# Substitutions in a minibinder against a Flavobacteriales DNA (cytosine-5-)-methyltransferase

Target, DNA (cytosine-5-)-methyltransferase from Flavobacteriales: MFKSFREKQAQIIENTDPDRIYIENIRSFFNIPTRWAKFLCKLAVRQGIFRKKFAVECKNENCNRIIKVYDNEEEIPTDLSCLTCELEGQTDFSFKTKDLNIVEYYQYIENGNTKTS

Starting binder: SEAAIAEAFPVMLQPSDIEASMAEMMAEAEAAGEDEEADEENRIMLSLEEVSSLLRSFQPFILRLMRKKNQ

Backbone model:
């Protein structure tokens, strides 16, 4: 039995964190190609409704936490250390960023209309 | 808050802004060197009316996100 389009949309909304909105959430919600999902996010950022984020994930199997989040890809340094792994005494806690997973996501900006223009 | 979101989306829906944003997206796809013969995603081109409908549907999505964040 296939779920109705409205039931699928409701499930996607329920699973979407307003502070971590992924392209996949938008792509699946609207059932559109990735390019058009990116288009919607770009417009939302332009209008001040969304803020784009870059999360760099630790690659240690027992960690997988986000090392740090950046606003721009250019701000990501070439080397990053996972403080959690360093404090836990892991042998591998410093990495080349090119070897790490970088995940893009968006945040809903809750009060973008409080500023006078 | 619903009124504020509706006001933001009408501004996004101005025909010239929509056309410019679509042109930017098409230019980005062309610069990426996408193959025309295998361009199934490029064949999914939305008309101005379809983009407007998509943006209208985006508004309720945003409103639901707003309500979740306020919980």
């Amino acid at each position: 039995m296939f779920k109705s389009f409205r039931e699928k949309q409701a499930q996607i909304i329920e699973n979407t964190d307003p502070d971590r909105i992924y392209i996949e959430n938008i792509r699946s919600f609207f059932n559109i190609p990735t390019r058009w999902a990116k288009f919607l996010c770009k417009l939302a950022v332009r209008q001040g409704i969304f803020r784009k984020k870059f999360a760099v994930e630790c690659k240690n199997e027992n960690c997988n936490r986000i090392i740090k989040v950046y606003d721009n890809e250019e701000e990501i340094p070439t080397d990053l250390s996972c403080l959690t792994c360093e404090l836990e005494g892991q042998t591998d806690f410093s990495f080349k960023t090119k070897d790490l997973n970088i995940v893009e996501y968006y945040q809903y900006i809750e009060n973008g209309n409080t500023k006078t223009s | 808050s619903e009124a504020a979101i509706a006001e933001a989306f009408p501004v996004m829906l101005q025909p010239s802004d929509i056309e410019a944003s679509m042109a930017e997206m098409m230019a980005e796809a062309e610069a990426a060197g996408e193959d025309e013969e295998a361009d199934e995603e490029n064949r999914i081109m939305l008309s101005l009316e379809e983009v407007s409908s998509l943006l209208r549907s985006f508004q309720p999505f945003i409103l639901r996100l707003m309500r979740k964040k306020n919980q």

All structures and effects described here were predicted computationally, and none was tested experimentally.

## p.Leu65Val

Binder Leu65, in helix 4, lay against target Thr16, Pro18 and Ile21. The binder bearing p.Leu65Val was predicted to engage the target about as tightly as the parent sequence, which was retained. Valine kept Thr16 and Pro18 and exchanged Ile21 for Ile13, suggesting that a smaller hydrophobic residue sufficed.

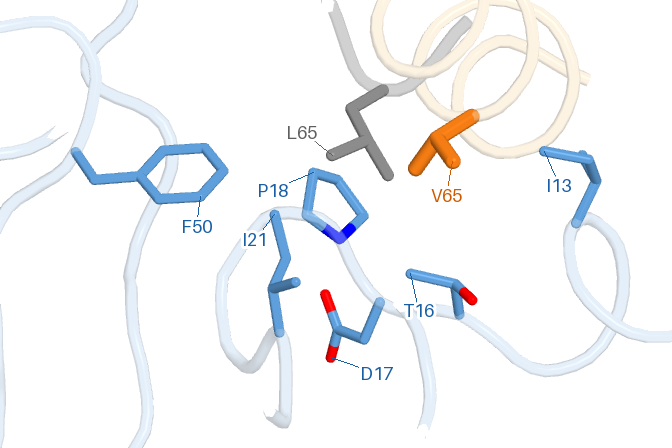
p.Leu65Val (old side chain gray, new orange) with target Ile13, Thr16, Pro18 and Ile21 (blue). These views use one predicted model apiece and draw its polar contacts as dashes; only those that persist from model to model count as bonds in the text.

## p.Phe61Glu

Binder Phe61, in helix 4, sat among target Ile13, Ile26, Phe29 and Phe30. When p.Phe61Glu was applied, predicted binding went down. The variant could not be placed reliably, probably because burying a carboxylate among nonpolar side chains is costly.

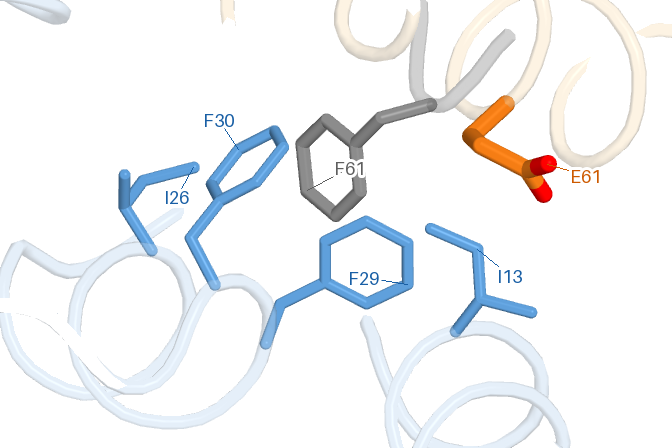
p.Phe61Glu with target Ile13, Ile26, Phe29 and Phe30.

## p.Arg64Phe/p.Leu65Ile/p.Lys69Thr

In binder helix 4, Arg64 touched target Ile13, Leu65 met Thr16, Pro18 and Ile21, and Lys69 formed a salt bridge with Asp19 and a hydrogen bond to the Tyr108 backbone. With p.Arg64Phe/p.Leu65Ile/p.Lys69Thr, expected affinity decreased. No dependable structure emerged, and the loss could not be assigned to one substitution.

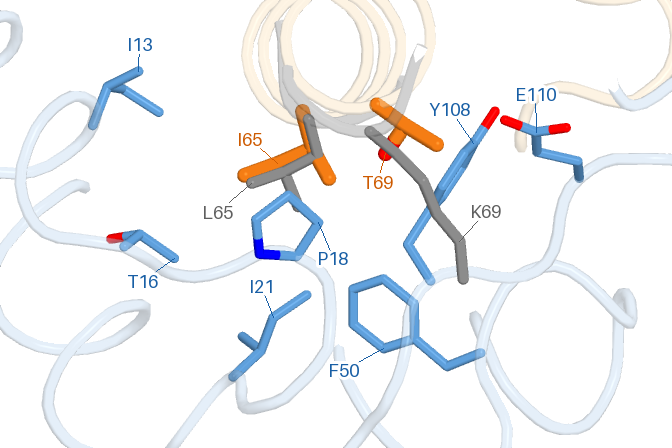
p.Leu65Ile/p.Lys69Thr with target Thr16, Pro18, Ile21 and Tyr108.

## p.Asn42Asp/p.Ile62Asp/p.Lys69Ser

Binder loop residue Asn42 grazed target Arg35, while helix 4 placed Ile62 against target Ile49, Phe50 and Tyr108 and paired Lys69 with Asp19. The p.Asn42Asp/p.Ile62Asp/p.Lys69Ser variant was modelled as a far looser binder than the parent sequence. Its placement was uncertain; charge at the hydrophobic Ile62 site was a plausible cause, though not isolated.

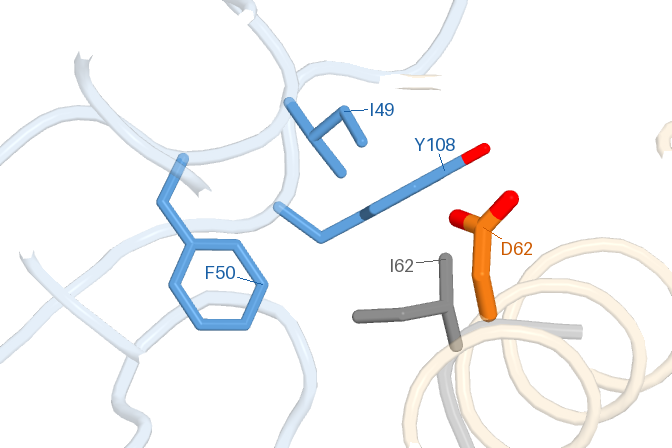
p.Ile62Asp, overlaid on the parent pose, with target Ile49, Phe50 and Tyr108.

## p.Phe9Val/p.Val51Met/p.Phe58Asn

Binder Phe9 (helix 1) touched target Ile49; in helix 4, Val51 met target Trp36, and Phe58 contacted Phe30, Leu40, Ala44 and Phe50. The computed effect of p.Phe9Val/p.Val51Met/p.Phe58Asn was greatly reduced engagement. The binding mode was unresolved, but a polar amide in the nonpolar pocket around position 58 may have contributed.

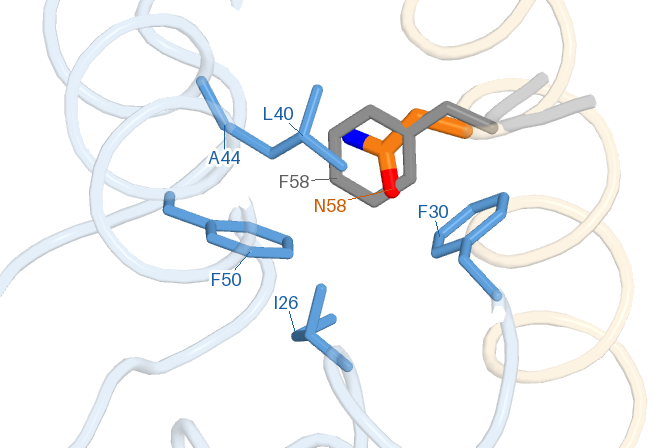
p.Phe58Asn with target Phe30, Leu40, Ala44 and Phe50.

## p.Val11Leu/p.Leu54Phe/p.Met66Ile

Binder Val11 (helix 1) brushed target Gln47; in helix 4, Leu54 met target Phe30, Ile32 and Leu40, and Met66 met Tyr108. When p.Val11Leu/p.Leu54Phe/p.Met66Ile was introduced, predicted binding weakened. No reliable complex was obtained. All three positions stayed hydrophobic, suggesting a problem of shape.

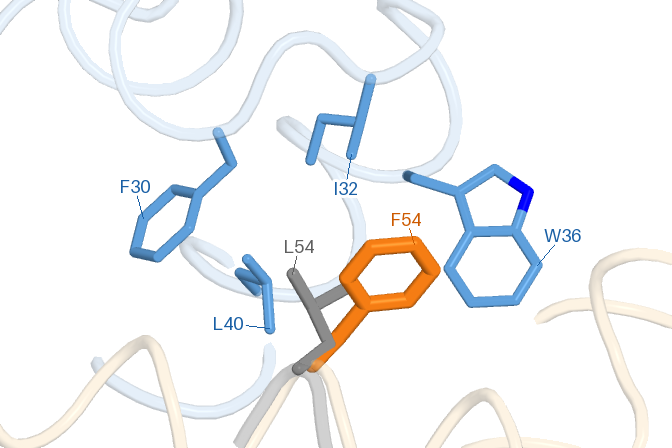
p.Leu54Phe with target Phe30, Ile32, Trp36 and Leu40.

## p.Leu54Phe

Binder Leu54, which rested against target Phe30, Ile32 and Leu40, was next replaced alone. The binder bearing p.Leu54Phe was predicted to engage less tightly than the parent sequence. Although its contacts were uncertain, the rigid ring was probably too bulky for this site and could have accounted for the preceding loss.

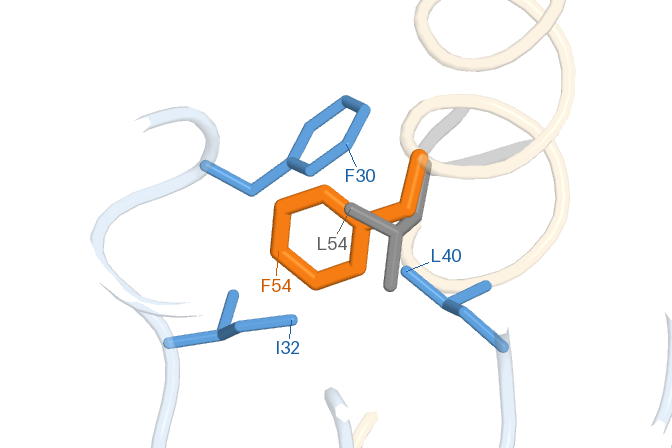
p.Leu54Phe with target Phe30, Ile32 and Leu40.

## p.Leu55Glu

Binder Leu55, in helix 4, made only glancing contact with target Leu40 and Leu43. When p.Leu55Glu was applied, computed binding fell. No clear pose resulted; even the margin of this hydrophobic surface seemed to disfavor charge.

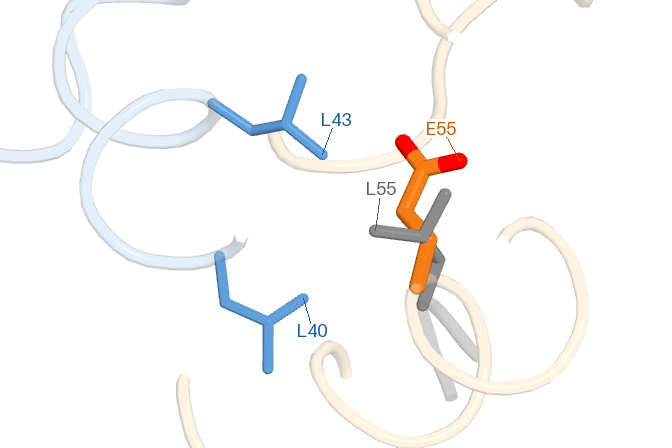
p.Leu55Glu with target Leu40 and Leu43.

## p.Val51Ile/p.Phe58Ile/p.Lys69Asp

Binder Val51 touched target Trp36, Phe58 occupied its nonpolar pocket, and Lys69 paired with target Asp19. With p.Val51Ile/p.Phe58Ile/p.Lys69Asp, expected affinity changed little, and the parent sequence was kept. Ile51 added target Phe39, Ile58 retained only Leu40 and Phe50, and Asp69 lost the lysine's polar bonds. Those bonds appeared dispensable, unless new packing offset their loss.

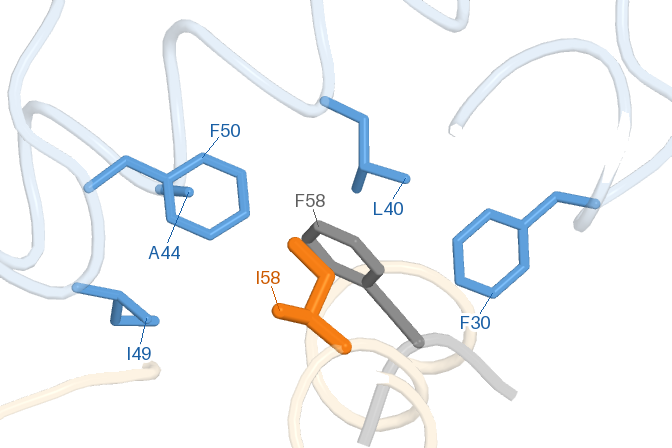
p.Phe58Ile with target Phe30, Leu40, Ala44 and Phe50.

## p.Met25His/p.Asn42Asp/p.Phe61Met

Binder Met25 (helix 2) lay on target Arg35, Trp36 and Phe39, Asn42 grazed Arg35, and Phe61 met target Ile13, Ile26, Phe29 and Phe30. The p.Met25His/p.Asn42Asp/p.Phe61Met variant was modelled as a far tighter binder and became the parent sequence. His25 hydrogen-bonded to target Lys42 and the Arg35 backbone, Asp42 bonded to the target Thr34 backbone, and Met61 preserved the phenylalanine's contacts. The added hydrogen bonds may have anchored the binder, although no substitution was isolated.

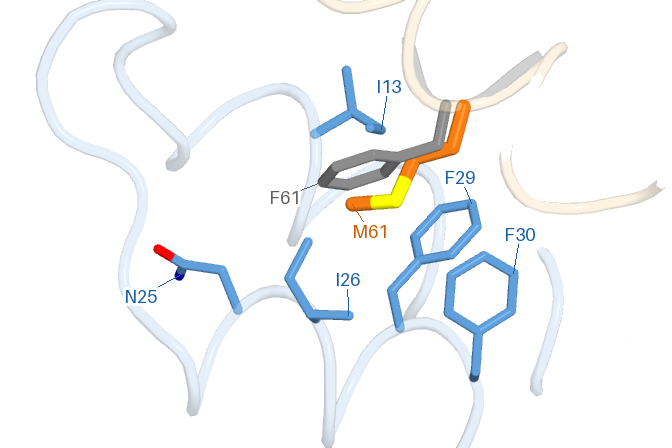
p.Phe61Met with target Ile13, Ile26, Phe29 and Phe30.

## p.Glu28Gln/p.Glu41Lys/p.Ser57Tyr

Binder Glu28 (helix 2) formed a salt bridge with target Lys42, Glu41 (loop) skimmed target Pro33, and Ser57 (helix 4) abutted target Phe30. The predicted effect of p.Glu28Gln/p.Glu41Lys/p.Ser57Tyr was sharply reduced engagement. Without a trustworthy structure, both lost negative charge near a basic target helix and crowding by tyrosine remained possible explanations.

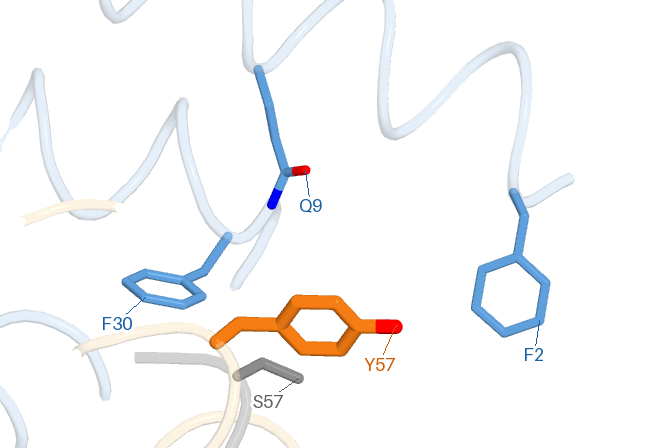
p.Ser57Tyr with target Phe2, Gln9 and Phe30.

## p.Asp17Tyr

Binder Asp17, in helix 2, had no consistent target contact. When p.Asp17Tyr was introduced, predicted binding improved greatly, and the variant became the parent sequence. Tyr17 lay against target Leu43 and hydrogen-bonded to Gln47. Its ring and hydroxyl probably extended the interface over neighboring nonpolar and polar groups that the short aspartate had left unengaged.

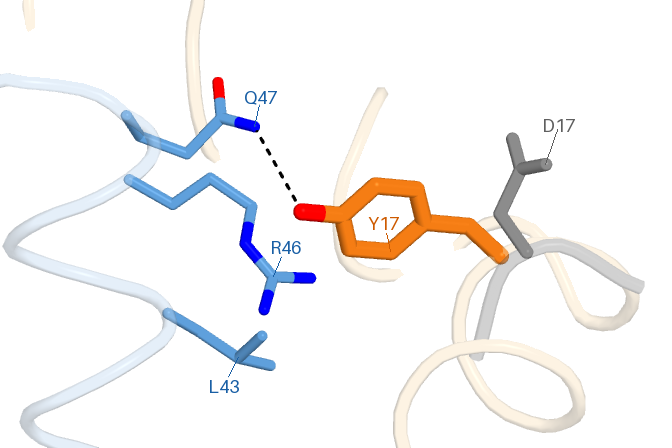
p.Asp17Tyr with target Leu43, Arg46 and Gln47.

## p.Tyr17Phe/p.His25Met/p.Met26Glu

In binder helix 2, Tyr17 bonded to target Gln47, His25 bonded to Arg35 and Lys42, and Met26 covered Arg35 and Trp36. The binder bearing p.Tyr17Phe/p.His25Met/p.Met26Glu was predicted to engage about as tightly as the parent sequence, which was retained. Phe17 kept target Leu43, Met25 met Trp36 and Phe39, and Glu26 formed a salt bridge with Arg35. The ring at position 17 may have mattered more than the hydroxyl, though compensation was possible.

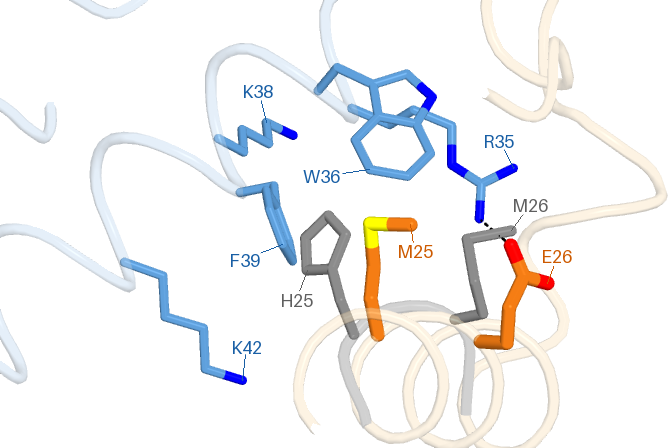
p.His25Met/p.Met26Glu with target Arg35, Trp36, Phe39 and Lys42.

## p.Ser21Met

Binder Ser21, in helix 2, touched target Phe39. When p.Ser21Met was applied, computed binding stayed roughly flat, and the substitution was not kept. Methionine additionally reached target Leu43 and Arg46, but binder Tyr17 lost Leu43, so one contact apparently replaced another.

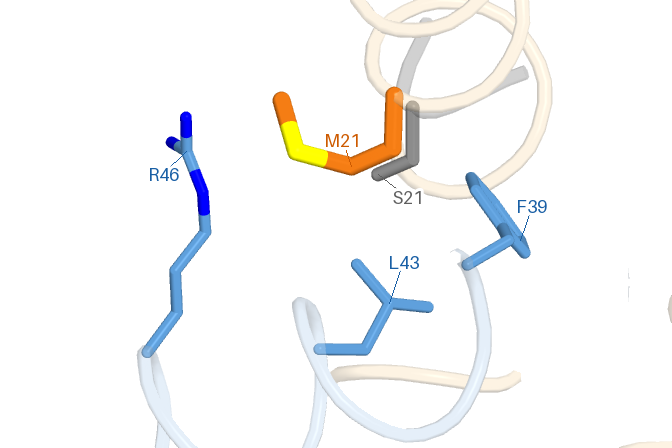
p.Ser21Met with target Phe39, Leu43 and Arg46.

## p.Asp42Leu/p.Ile44Val/p.Lys68Trp

Binder loop residues Asp42 and Ile44 hydrogen-bonded to target Thr34 and Trp36, respectively, and Lys68 (helix 4) to the target backbone at Ile13, Glu14 and Thr16. With p.Asp42Leu/p.Ile44Val/p.Lys68Trp, expected affinity decreased steeply. Val44 preserved its contacts, whereas Leu42 merely grazed target Arg35 and Trp68 lay on Ile13 and Glu14. Lost hydrogen bonds at positions 42 and 68 were the likely cause.

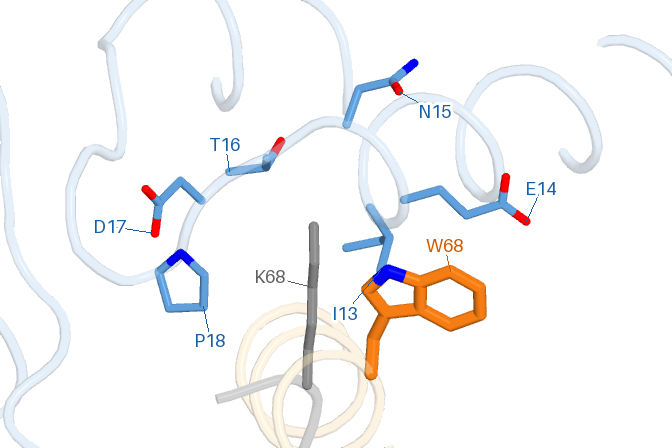
p.Lys68Trp with target Ile13, Glu14, Thr16 and Pro18.

## p.Ser1Leu/p.Ser21Leu/p.Arg64Ile

The binder's N-terminal Ser1 made a backbone hydrogen bond with target Tyr108, while Ser21 and Arg64 touched target Phe39 and Ile13, respectively. The p.Ser1Leu/p.Ser21Leu/p.Arg64Ile variant was modelled as a much looser binder. Leu21 added target Arg46 and Ile64 kept Ile13, but Leu1 disengaged and binder Ile5 and Ala8 lost contacts. Loosening around helix 1 may have contributed.

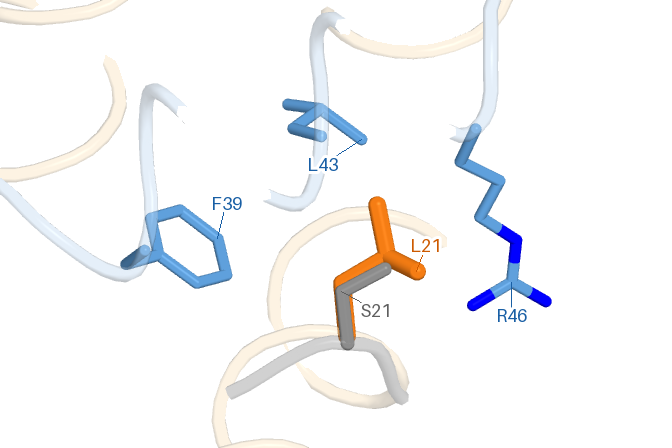
p.Ser21Leu with target Phe39, Leu43 and Arg46.

## p.Glu37Tyr/p.Phe58Ser/p.Ile62Leu

Binder Glu37 (helix 3) lacked stable target contacts, Phe58 filled its pocket, and Ile62 met target Ile49, Phe50 and Tyr108. The predicted effect of p.Glu37Tyr/p.Phe58Ser/p.Ile62Leu was reduced engagement. Tyr37 remained unengaged, Ser58 lost target Ala44 and Phe50, and Leu62 packed only against Phe50, with a backbone hydrogen bond to Tyr108. Diminished hydrophobic burial probably explained the decline.

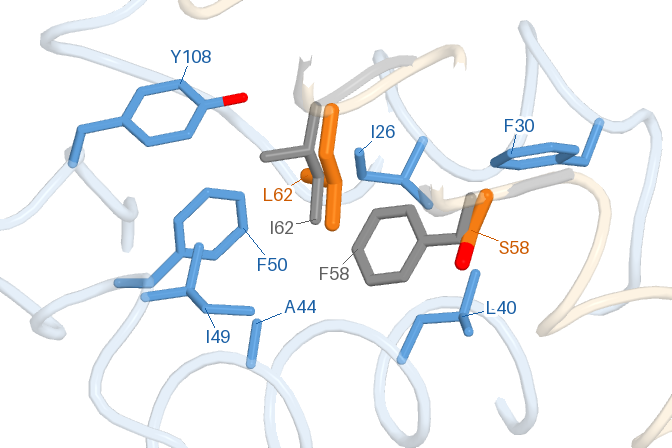
p.Phe58Ser/p.Ile62Leu with target Phe30, Leu40, Ile49, Phe50 and Tyr108.

## p.His25Met/p.Ile44Val/p.Met61Phe

Binder His25 bonded to target Arg35 and Lys42, Ile44 contacted Pro33 and Trp36, and Met61 met Ile13, Ile26, Phe29 and Phe30. When p.His25Met/p.Ile44Val/p.Met61Phe was introduced, predicted binding stayed about the same, and the parent sequence was retained. Met25 lay on target Trp36 and Phe39, Val44 lost Pro33 but kept its backbone bond, and Phe61 matched the methionine's contacts. Tolerance of both reversions pointed indirectly to binder Asp42 as a source of the earlier gain.

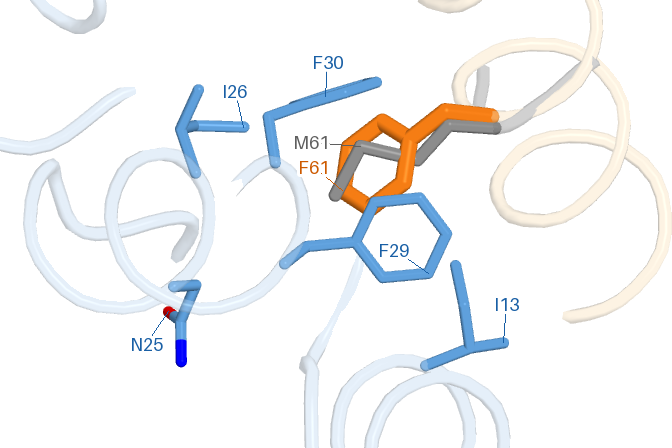
p.Met61Phe with target Ile13, Ile26, Phe29 and Phe30.

## p.Asp17Tyr/p.Met25His/p.Asn42Asp/p.Phe61Met in the complex

The best design carried these four substitutions and was predicted to bind far more tightly than the start, with a confidently modelled interface.

Final binder: SEAAIAEAFPVMLQPSYIEASMAEHMAEAEAAGEDEEADEEDRIMLSLEEVSSLLRSFQPMILRLMRKKNQ

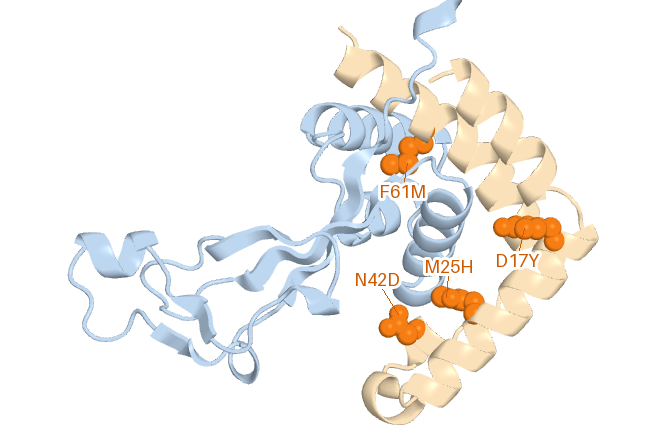
The final complex, with the target pale blue, the binder pale orange and side chains differing from the start as orange spheres.

The predictions favored a hydrophobic face on binder helix 4 against target Phe30, Leu40, Phe50 and their neighbors: leucine at 54 and 55, phenylalanine or possibly isoleucine at 58, methionine or phenylalanine at 61, isoleucine at 62, and leucine or valine at 65. Around this core, they favored an aromatic residue at 17 beside target Leu43 and, less certainly, hydrogen bonds from binder Asp42 and Lys68 to the target backbone. Position 25 accepted histidine or methionine.

The clearest features to avoid were negative charge at binder positions 55 and 61 and a bulky ring at 54. Combined substitutions also argued against polar residues at 58 and 62, and left doubt over replacing Ser1, Glu28, Ser57 or Arg64.